Antibody Fv design against dynein light chain

The target was dynein light chain from Opisthokonta, a small subunit of the dynein motor complex.

Target sequence: MADKQAETPAPREKLEAQIKSADMTEDMQQESIEVAQEAMSKFTIEKDIAQHIKRTFDERKGPTWHCIVGRNFGSFVTHETKHFIYFYLGHCAILLFKTQ

The site covered the end of a helix, the loop after it, and a neighboring turn between strands. The binder was an antibody Fv, and "heavy-chain" and "light-chain" below always mean its chains. Numbering is sequential along each chain.

Starting design: VH: EVQLVESGGGLVQPGGSLRLSCAASGFTFDDYAAHWVRQAPGKGLEWVAGIITDYDLKYYADSVKGRFTISADTSKNTAYLQMNSLRAEDTAVYYCARGSEELGFVLAYWGQGTLVTVSS VL: DIQMTQSPSSLSASVGDRVTITCRASQFLDNDELAWYQQKPGKAPKLLIYGASTLQSGVPSRFSGSGSGTDFTLTISSLQPEDFATYYCQQLKGGTITFGQGTKVEIK

Predicted complex (target, then binder):
């Protein structure tokens, strides 16, 4: 069986991201950042940004993903192993994780 | 009433710099994206840059990356475009625009523009 | 980058005519990634339609937008004297904005 990671790697975009905590593959971390950058360019309201990110990951990676978007929040969550990221784009905090 | 007033345009030599300002009234930039869109004489519209002001998150067209910087000063309710290393092809009317309430990159309100001429 | 191609580049029409302008994207767009603008000579552009088909507040109901995916249409049901202008479609996918090249609507 051929390893899928031996194929052309995903393009690396210029990133303003600052990863604070991750339990996630590097490819999925990059995808999380790219999807969030798109969501923030598209939607003005934080709820719509979070909804876009969550739905994109449910579609691409299977349910069930959760996303929180804002400036200042505390969180304590249980997540599926290798399916958690917390990062900033500019001053916007984004928490994205999967549960079963 | 929402208003956007651009200023700072003028004649500049190639390689020079210029700073455009966009003064807003009738709303607070904190809640919206701000954009610059330019139009060369007789040509179509070209998006230059956008900023999500609350998060200081900036987006640029490839044609201006590394030369132009968008910024906002929320205390003055003003957005800026710093233009460095100017070229003749940067000659255009520069419009300031504001994103819509729901879609930040839909340009709901526009200023009347300021002319930048880059010429020897 | 997403290319936006408008058709036609220009047209001549009479007051009262039905006018149709098309816009084709080089990639699939969600409907909330497409908008239409009107620009009169010497004036700033004005938003007409966002979300492919939603009329901006204050825009006359003779304007309508339709389409999905890669093919979108702006229709003016009965052209008025104030509608002679250049029309632009716009995409907003992926953190960029790209406009079509414009469609000039002229008096016949």
């Amino acid at each position: 069986m051929a390893d899928k990671q031996a194929e052309t790697p995903a393009p690396r975009e210029k990133l303003e991201a600052q990863i604070k905590s991750a339990d996630m593959t590097e490819d999925m971390q990059q995808e999380s950042i790219e999807v969030a950058q798109e969501a923030m360019s598209k939607f003005t309201i934080e709820k719509d940004i979070a909804q876009h990110i969550k739905r994109t990951f449910d579609e691409r990676k299977g349910p069930t993903w959760h996303c929180i978007v804002g400036r200042n929040f505390g969180s304590f969550v249980t997540h599926e192993t290798k399916h958690f990221i917390y990062f900033y784009l500019g001053h916007c905090a984004i928490l994205l994780f999967k549960t079963q | 009433e929402v208003q956007l007033v651009e200023s700072g345009g003028g004649l500049v030599q190639p390689g020079g710099s210029l700073r455009l300002s966009c003064a807003a009234s009738g709303f607070t930039f904190d809640d919206y994206a701000a954009h610059w869109v330019r139009q060369a004489p007789g040509k179509g519209l070209e998006w230059v840059a956008g900023i999500i002001t609350d998060y200081d998150l900036k987006y640029y067209a490839d044609s201006v990356k590394g030369r132009f910087t968008i910024s906002a000063d929320t205390s003055k309710n003003t957005a800026y475009l710093q233009m460095n290393s100017l070229r003749a092809e940067d000659t255009a009317v520069y419009y300031c625009a504001r994103g819509s309430e729901e879609l930040g990159f839909v340009l709901a309100y526009w200023g009347q523009g300021t002319l930048v001429t880059v010429s020897s | 980058d997403i290319q936006m191609t408008q058709s036609p580049s220009s047209l001549s029409a009479s007051v009262g005519d039905r006018v149709t302008i098309t816009c084709r994207a080089s990639q699939f767009l969600d409907n909330d990634e497409l908008a239409w603008y009107q620009q009169k000579p010497g004036k700033a552009p004005k938003l007409l339609i966002y979300g492919a088909s939603t009329l901006q507040s204050g825009v006359p109901s003779r304007f309508s937008g339709s389409g999905s995916g890669t093919d979108f249409t702006l229709t003016i049901s009965s052209l008025q004297p104030e509608d002679f202008a250049t029309y632009y479609c716009q995409q907003l996918k992926g953190g960029t904005i790209t406009f079509g090249q414009g469609t000039k609507v002229e008096i016949k």

In the starting model, heavy-chain CDR-H2 lay against target M40, E46, R71 and the L89 to C92 turn, CDR-H3 ran along target S41 to T44, and light-chain CDR-L1 faced target K42. All structures and effects on binding were computed, not measured. Each mutant was made from, and compared with, the best design so far, called the working design.

With heavy-chain Y55F/K58V, predicted affinity fell. F55 kept most of the tyrosine's packing but lost the hydrogen bond to target E46 and the contact with R71, while V58 rested against target K14. The missing hydroxyl is a plausible cause, though the swaps were not separated.

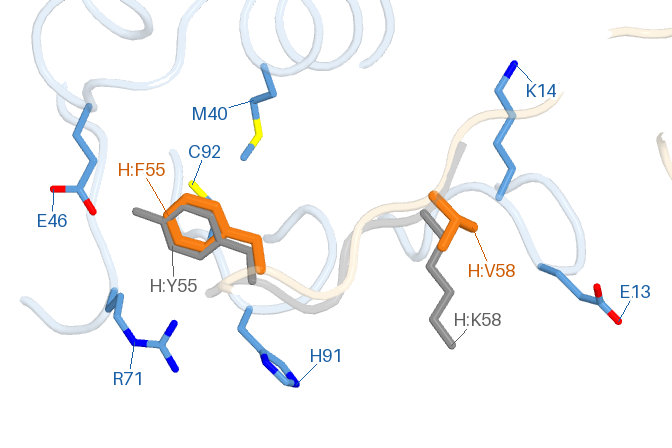
Heavy-chain Y55F/K58V, with old side chains in gray, new ones in orange, and target residues including K14, M40, E46 and R71 in blue. Dashes in these pictures mark polar contacts in a single prediction; some don't hold up in repeat predictions, and the text doesn't count them.

Light-chain D30E left predicted affinity about unchanged and was not kept. The aspartate had formed a salt bridge with target K42, which the longer glutamate only grazed, suggesting that this particular bridge contributed little.

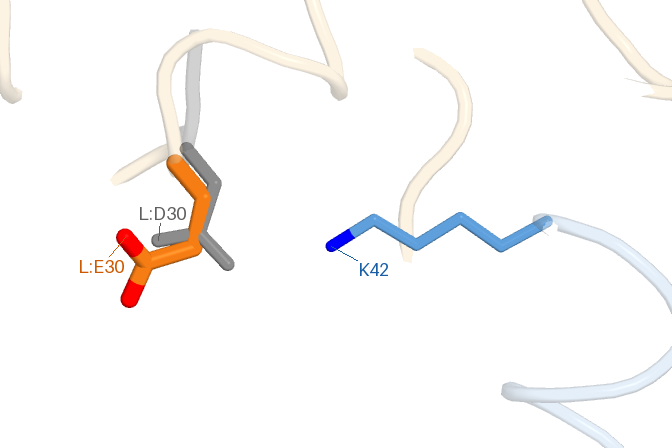
Light-chain D30E beside target K42.

Heavy-chain L103P was computed to be strongly unfavorable. Leucine had rested on target F43, and the mutant could not be placed reliably. Proline restricts the backbone and lacks an amide hydrogen, so it may have distorted the loop that paired with target K42 and T44.

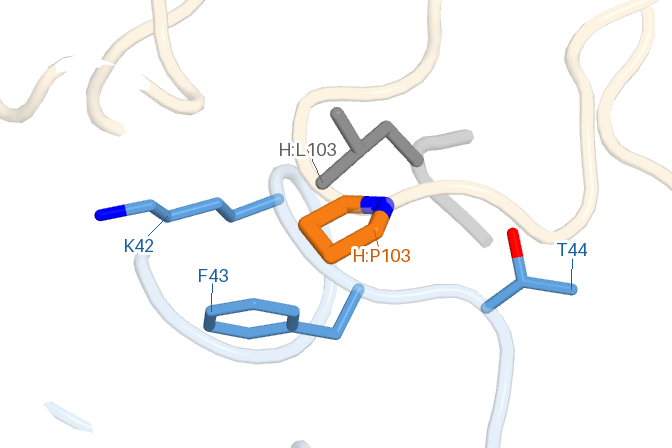
Heavy-chain L103P laid onto the earlier pose, with target K42, F43 and T44.

Combining heavy-chain Y55W/Y59T with light-chain L92W decreased predicted affinity sharply. Y55 had hydrogen-bonded to target E46 and Y59 to the target Q37 backbone, while L92 had touched target K42. No dependable pose emerged, so crowding by the tryptophans and loss of polar contacts remain only possibilities.

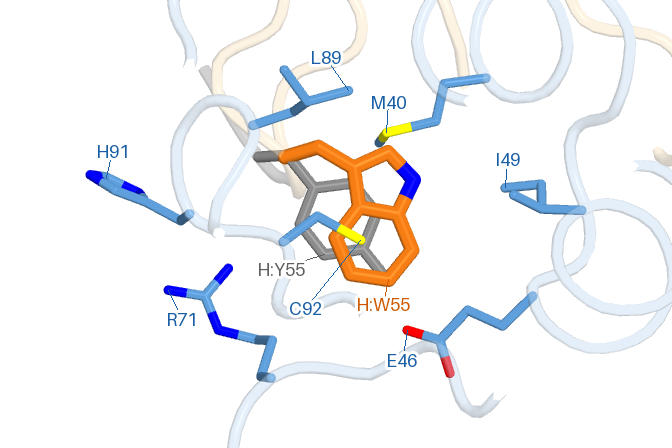
Heavy-chain Y55W laid onto the earlier pose, near target M40, E46, R71 and H91.

Heavy-chain L57N was far inferior by the score. Leucine had lain against target E16, M40 and L89, and the mutant's placement was uncertain. A polar amide is probably a poor partner for the greasy methionine and leucine.

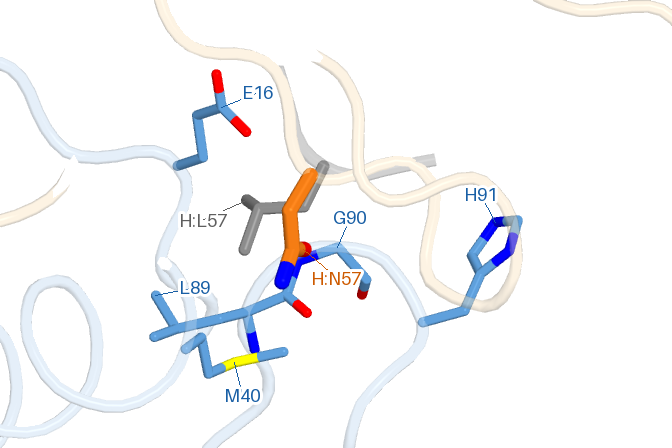
Heavy-chain L57N laid onto the earlier pose, near target E16, M40 and L89.

With heavy-chain D54Q/G104N, predicted affinity rose, and this became the working design. Q54 traded a salt bridge with target R71 for a hydrogen bond to E46. N104 kept glycine's backbone bonds and added hydrogen bonds to target T44 and the backbone of M40 and F43. A short amide suits such exposed polar groups, although either swap could have supplied the gain. Elsewhere, heavy-chain I52 lost contact with target M40, and heavy-chain Y59 its bond to target Q37.

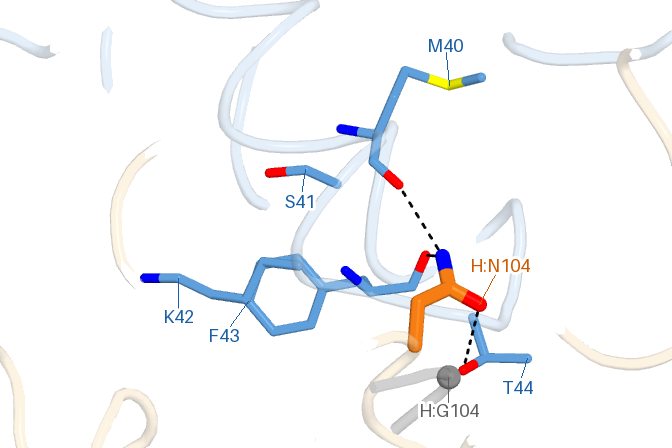
Heavy-chain G104N against target M40 to T44.

Heavy-chain L103Y was about level by the score and was set aside. Tyrosine preserved the packing on target F43 and the backbone bond to T44 but gave up contact with K42. An aromatic ring apparently offered no net advantage.

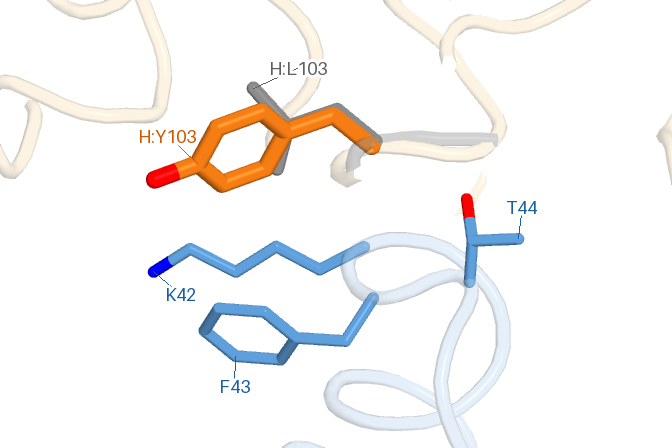
Heavy-chain L103Y with target K42, F43 and T44.

Heavy-chain Y59L/E102L decreased predicted affinity. Y59 had pressed against target L15 and S41, whereas the smaller leucine made only glancing contacts. L102 kept its backbone bond to target T44 and added packing on I45, making position 59 the likelier source of the loss.

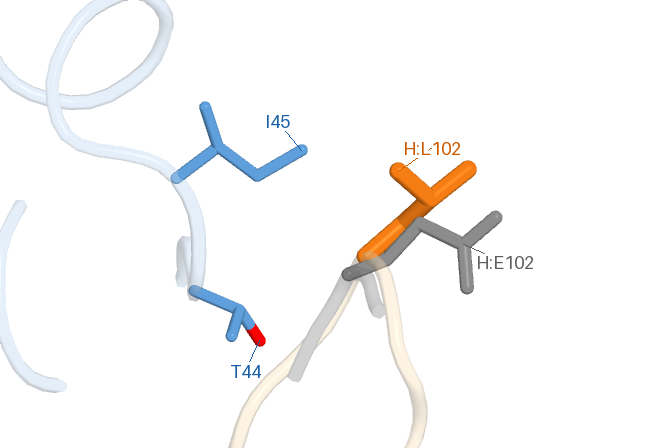
Heavy-chain E102L beside target T44 and I45.

Heavy-chain L103Q was computed to be favorable and was carried forward. Glutamine gave up packing on target F43 but hydrogen-bonded to the K42 backbone. Heavy-chain F105 gained a backbone bond to target S41, and heavy-chain I52 and Y59 recovered their lost contacts. Bonding to the target's main chain seemed worth more here than covering its phenylalanine.

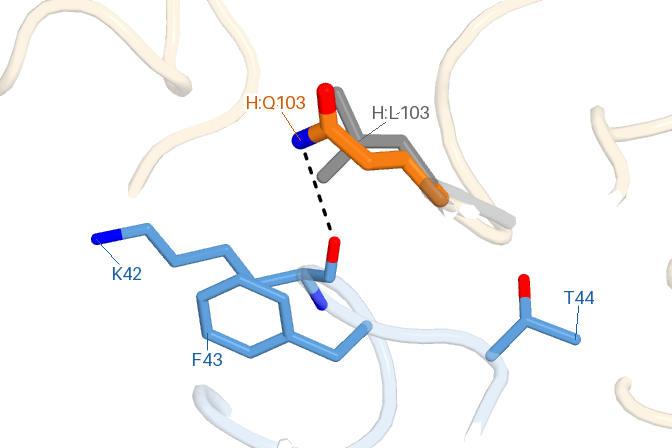
Heavy-chain L103Q with target K42, F43 and T44.

After light-chain D32L, predicted affinity increased, and the swap joined the working design. Aspartate had formed a salt bridge with target K42 and touched F43, while leucine packed against both. It plausibly suited the lysine's hydrocarbon stem and the aromatic ring, with light-chain D30 and E33 still available to pair with the charge.

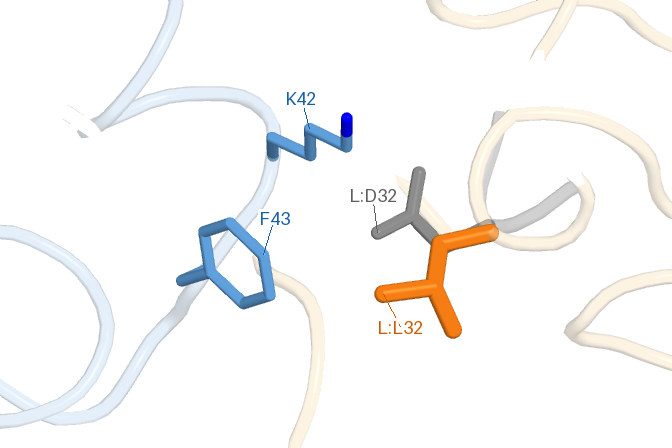
Light-chain D32L beside target K42 and F43.

Heavy-chain E101T/F105L with light-chain L32V was greatly inferior by the score. T101 gained a backbone bond to target T44, but L105 lost phenylalanine's packing and backbone bond at target S41, and V32 scarcely reached target F43. The pose shifted, breaking the bond from heavy-chain Y55 to target E46. The smaller side chains may have left the interface underfilled.

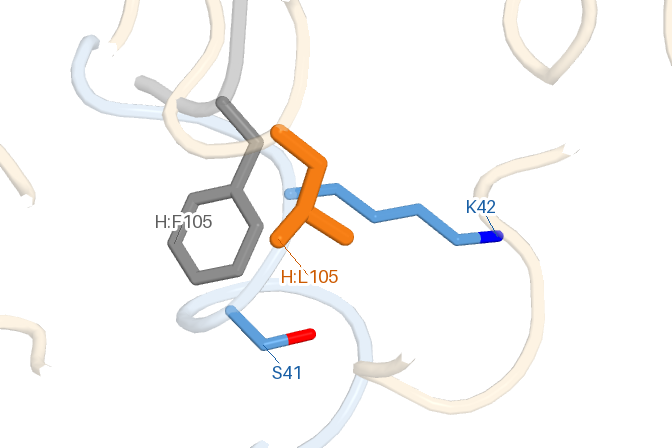
Heavy-chain F105L near target S41 and K42.

For heavy-chain L57W/K58I plus light-chain D30E, predicted affinity fell steeply. L57 had contacted target M40 and L89, K58 target E16, and D30 target K42, but the mutant yielded no trustworthy pose. Since D30E alone had been neutral earlier, suspicion falls on the heavy-chain pair, perhaps on tryptophan's bulk.

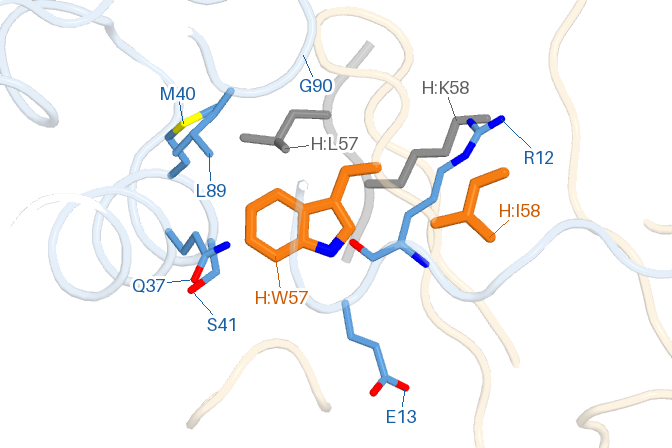
Heavy-chain L57W/K58I with target residues including Q37, M40 and L89.

Heavy-chain K58Q/Y59R/E102D was computed to be highly unfavorable. Q58 left target E16 for P11 and R12, and R59 bonded to the target E13 backbone in place of tyrosine's contacts with Q37 and S41. D102 stayed bonded to target T44. The pose moved, and the new contacts near the target's N-terminus apparently could not replace those lost on the helix.

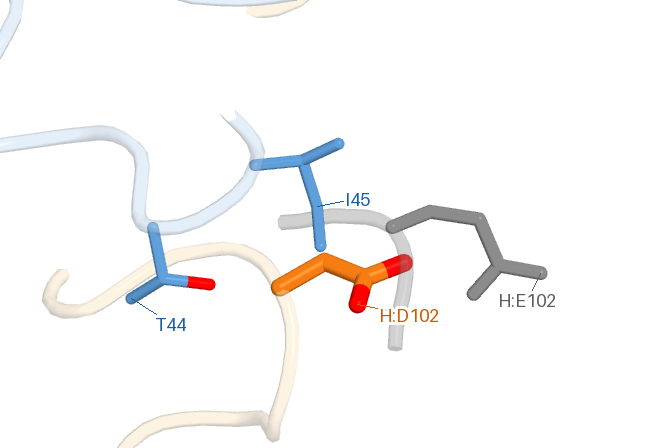
Heavy-chain E102D beside target T44 and I45.

Heavy-chain Y55D/D56M with light-chain K93R brought a large decrease in predicted affinity. D55 formed a salt bridge with target R71 but lost the bond to E46 and much of the ring's packing. M56 settled on target H91, and position 93 still only brushed target E38. Replacing the ring with an acid near target E46 is a likely, though unisolated, cause.

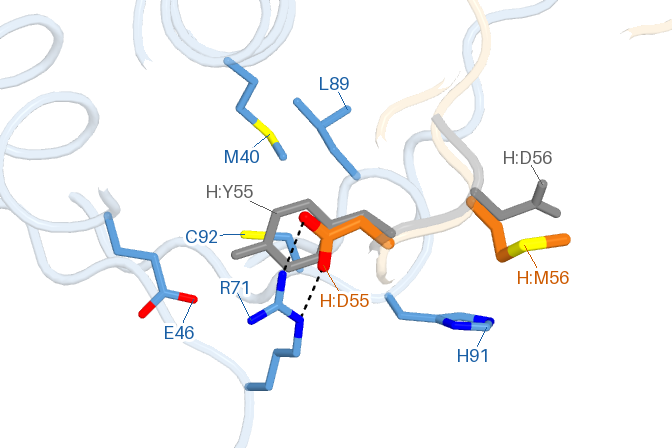
Heavy-chain Y55D/D56M near target M40, E46, R71 and H91.

Heavy-chain I52L/T53I/E102L was superior by the score and became the working design. Position 52 still touched target M40, position 53 still had no stable target contact, and position 102 kept its backbone bond to target T44. The contacts do not explain the gain.

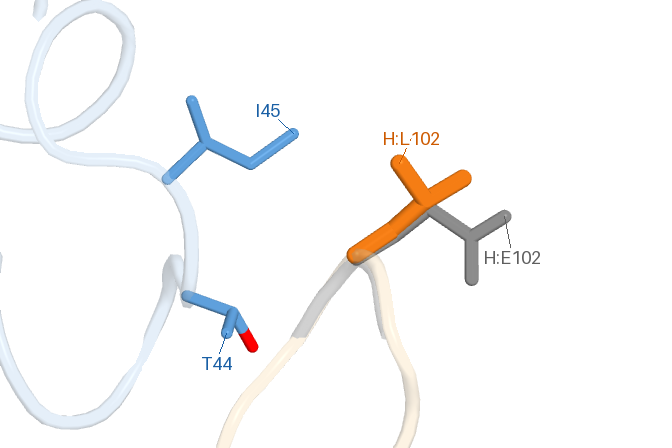
Heavy-chain E102L with target T44 and I45.

When heavy-chain F105L was paired with light-chain E33R, predicted affinity fell sharply. R33 put a positive charge beside target K42, where glutamate had made a salt bridge. L105 still touched target S41 but lost the backbone bond to it. Charge repulsion and a looser CDR-H3 may both have contributed.

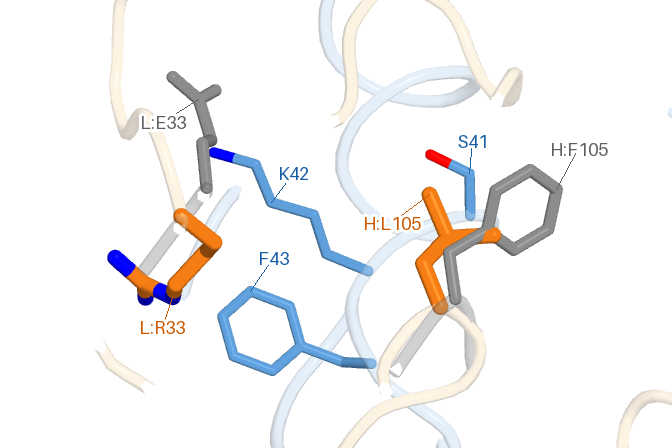
Light-chain E33R and heavy-chain F105L near target S41, K42 and F43, with the old binder laid onto the new pose.

Heavy-chain F105Y was computed to be very unfavorable. The residue gave up its packing and backbone bond at target S41 and lay against K42 instead. Heavy-chain N104 and light-chain G95 also lost contacts with target S41, suggesting that the added hydroxyl did not fit where the chains met.

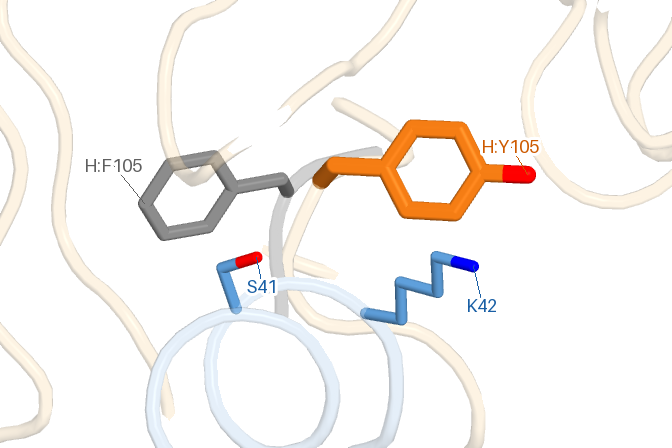
Heavy-chain F105Y beside target S41 and K42.

Heavy-chain N104L greatly decreased predicted affinity. Leucine retained only packing on target T44, losing the hydrogen bonds to M40, F43 and T44, and neighboring loop residues lost bonds too. As the side chains are similar in size, the amide's chemistry was probably what mattered.

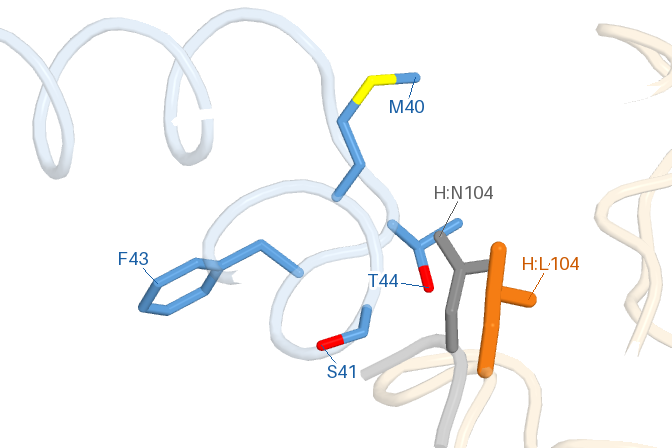
Heavy-chain N104L with target M40, S41, F43 and T44.

The best design overall carried heavy-chain I52L/T53I/D54Q/E102L/L103Q/G104N and light-chain D32L. Its predicted affinity was far above that of the starting design, and its interface was modelled with confidence.

Final design: VH: EVQLVESGGGLVQPGGSLRLSCAASGFTFDDYAAHWVRQAPGKGLEWVAGILIQYDLKYYADSVKGRFTISADTSKNTAYLQMNSLRAEDTAVYYCARGSELQNFVLAYWGQGTLVTVSS VL: DIQMTQSPSSLSASVGDRVTITCRASQFLDNLELAWYQQKPGKAPKLLIYGASTLQSGVPSRFSGSGSGTDFTLTISSLQPEDFATYYCQQLKGGTITFGQGTKVEIK

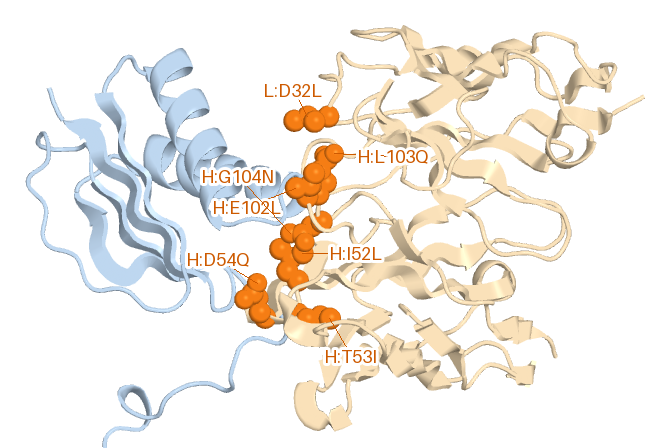
The whole final complex, with the target in pale blue, the binder in pale orange, and side chains that differ from the start as orange spheres.

Overall, the predictions favored a binder that hydrogen-bonds along target M40 to T44, using glutamine at heavy-chain 103 and asparagine at 104, with phenylalanine at 105 seated on target S41. In CDR-H2 they favored leucine at heavy-chain 57 against target M40 and L89 and, judging only from combined swaps, tyrosines at heavy-chain 55 and 59 to reach target E46 and Q37. Around target K42 they favored a mixed surface, with leucine at light-chain 32 and probably an acid at 33. Swaps to avoid, by these predictions, were proline at heavy-chain 103, leucine at 104, tyrosine at 105 and asparagine at 57. Less certainly, so were a smaller side chain at heavy-chain 105, replacement of the tyrosine at 55 or 59, and a positive charge facing target K42.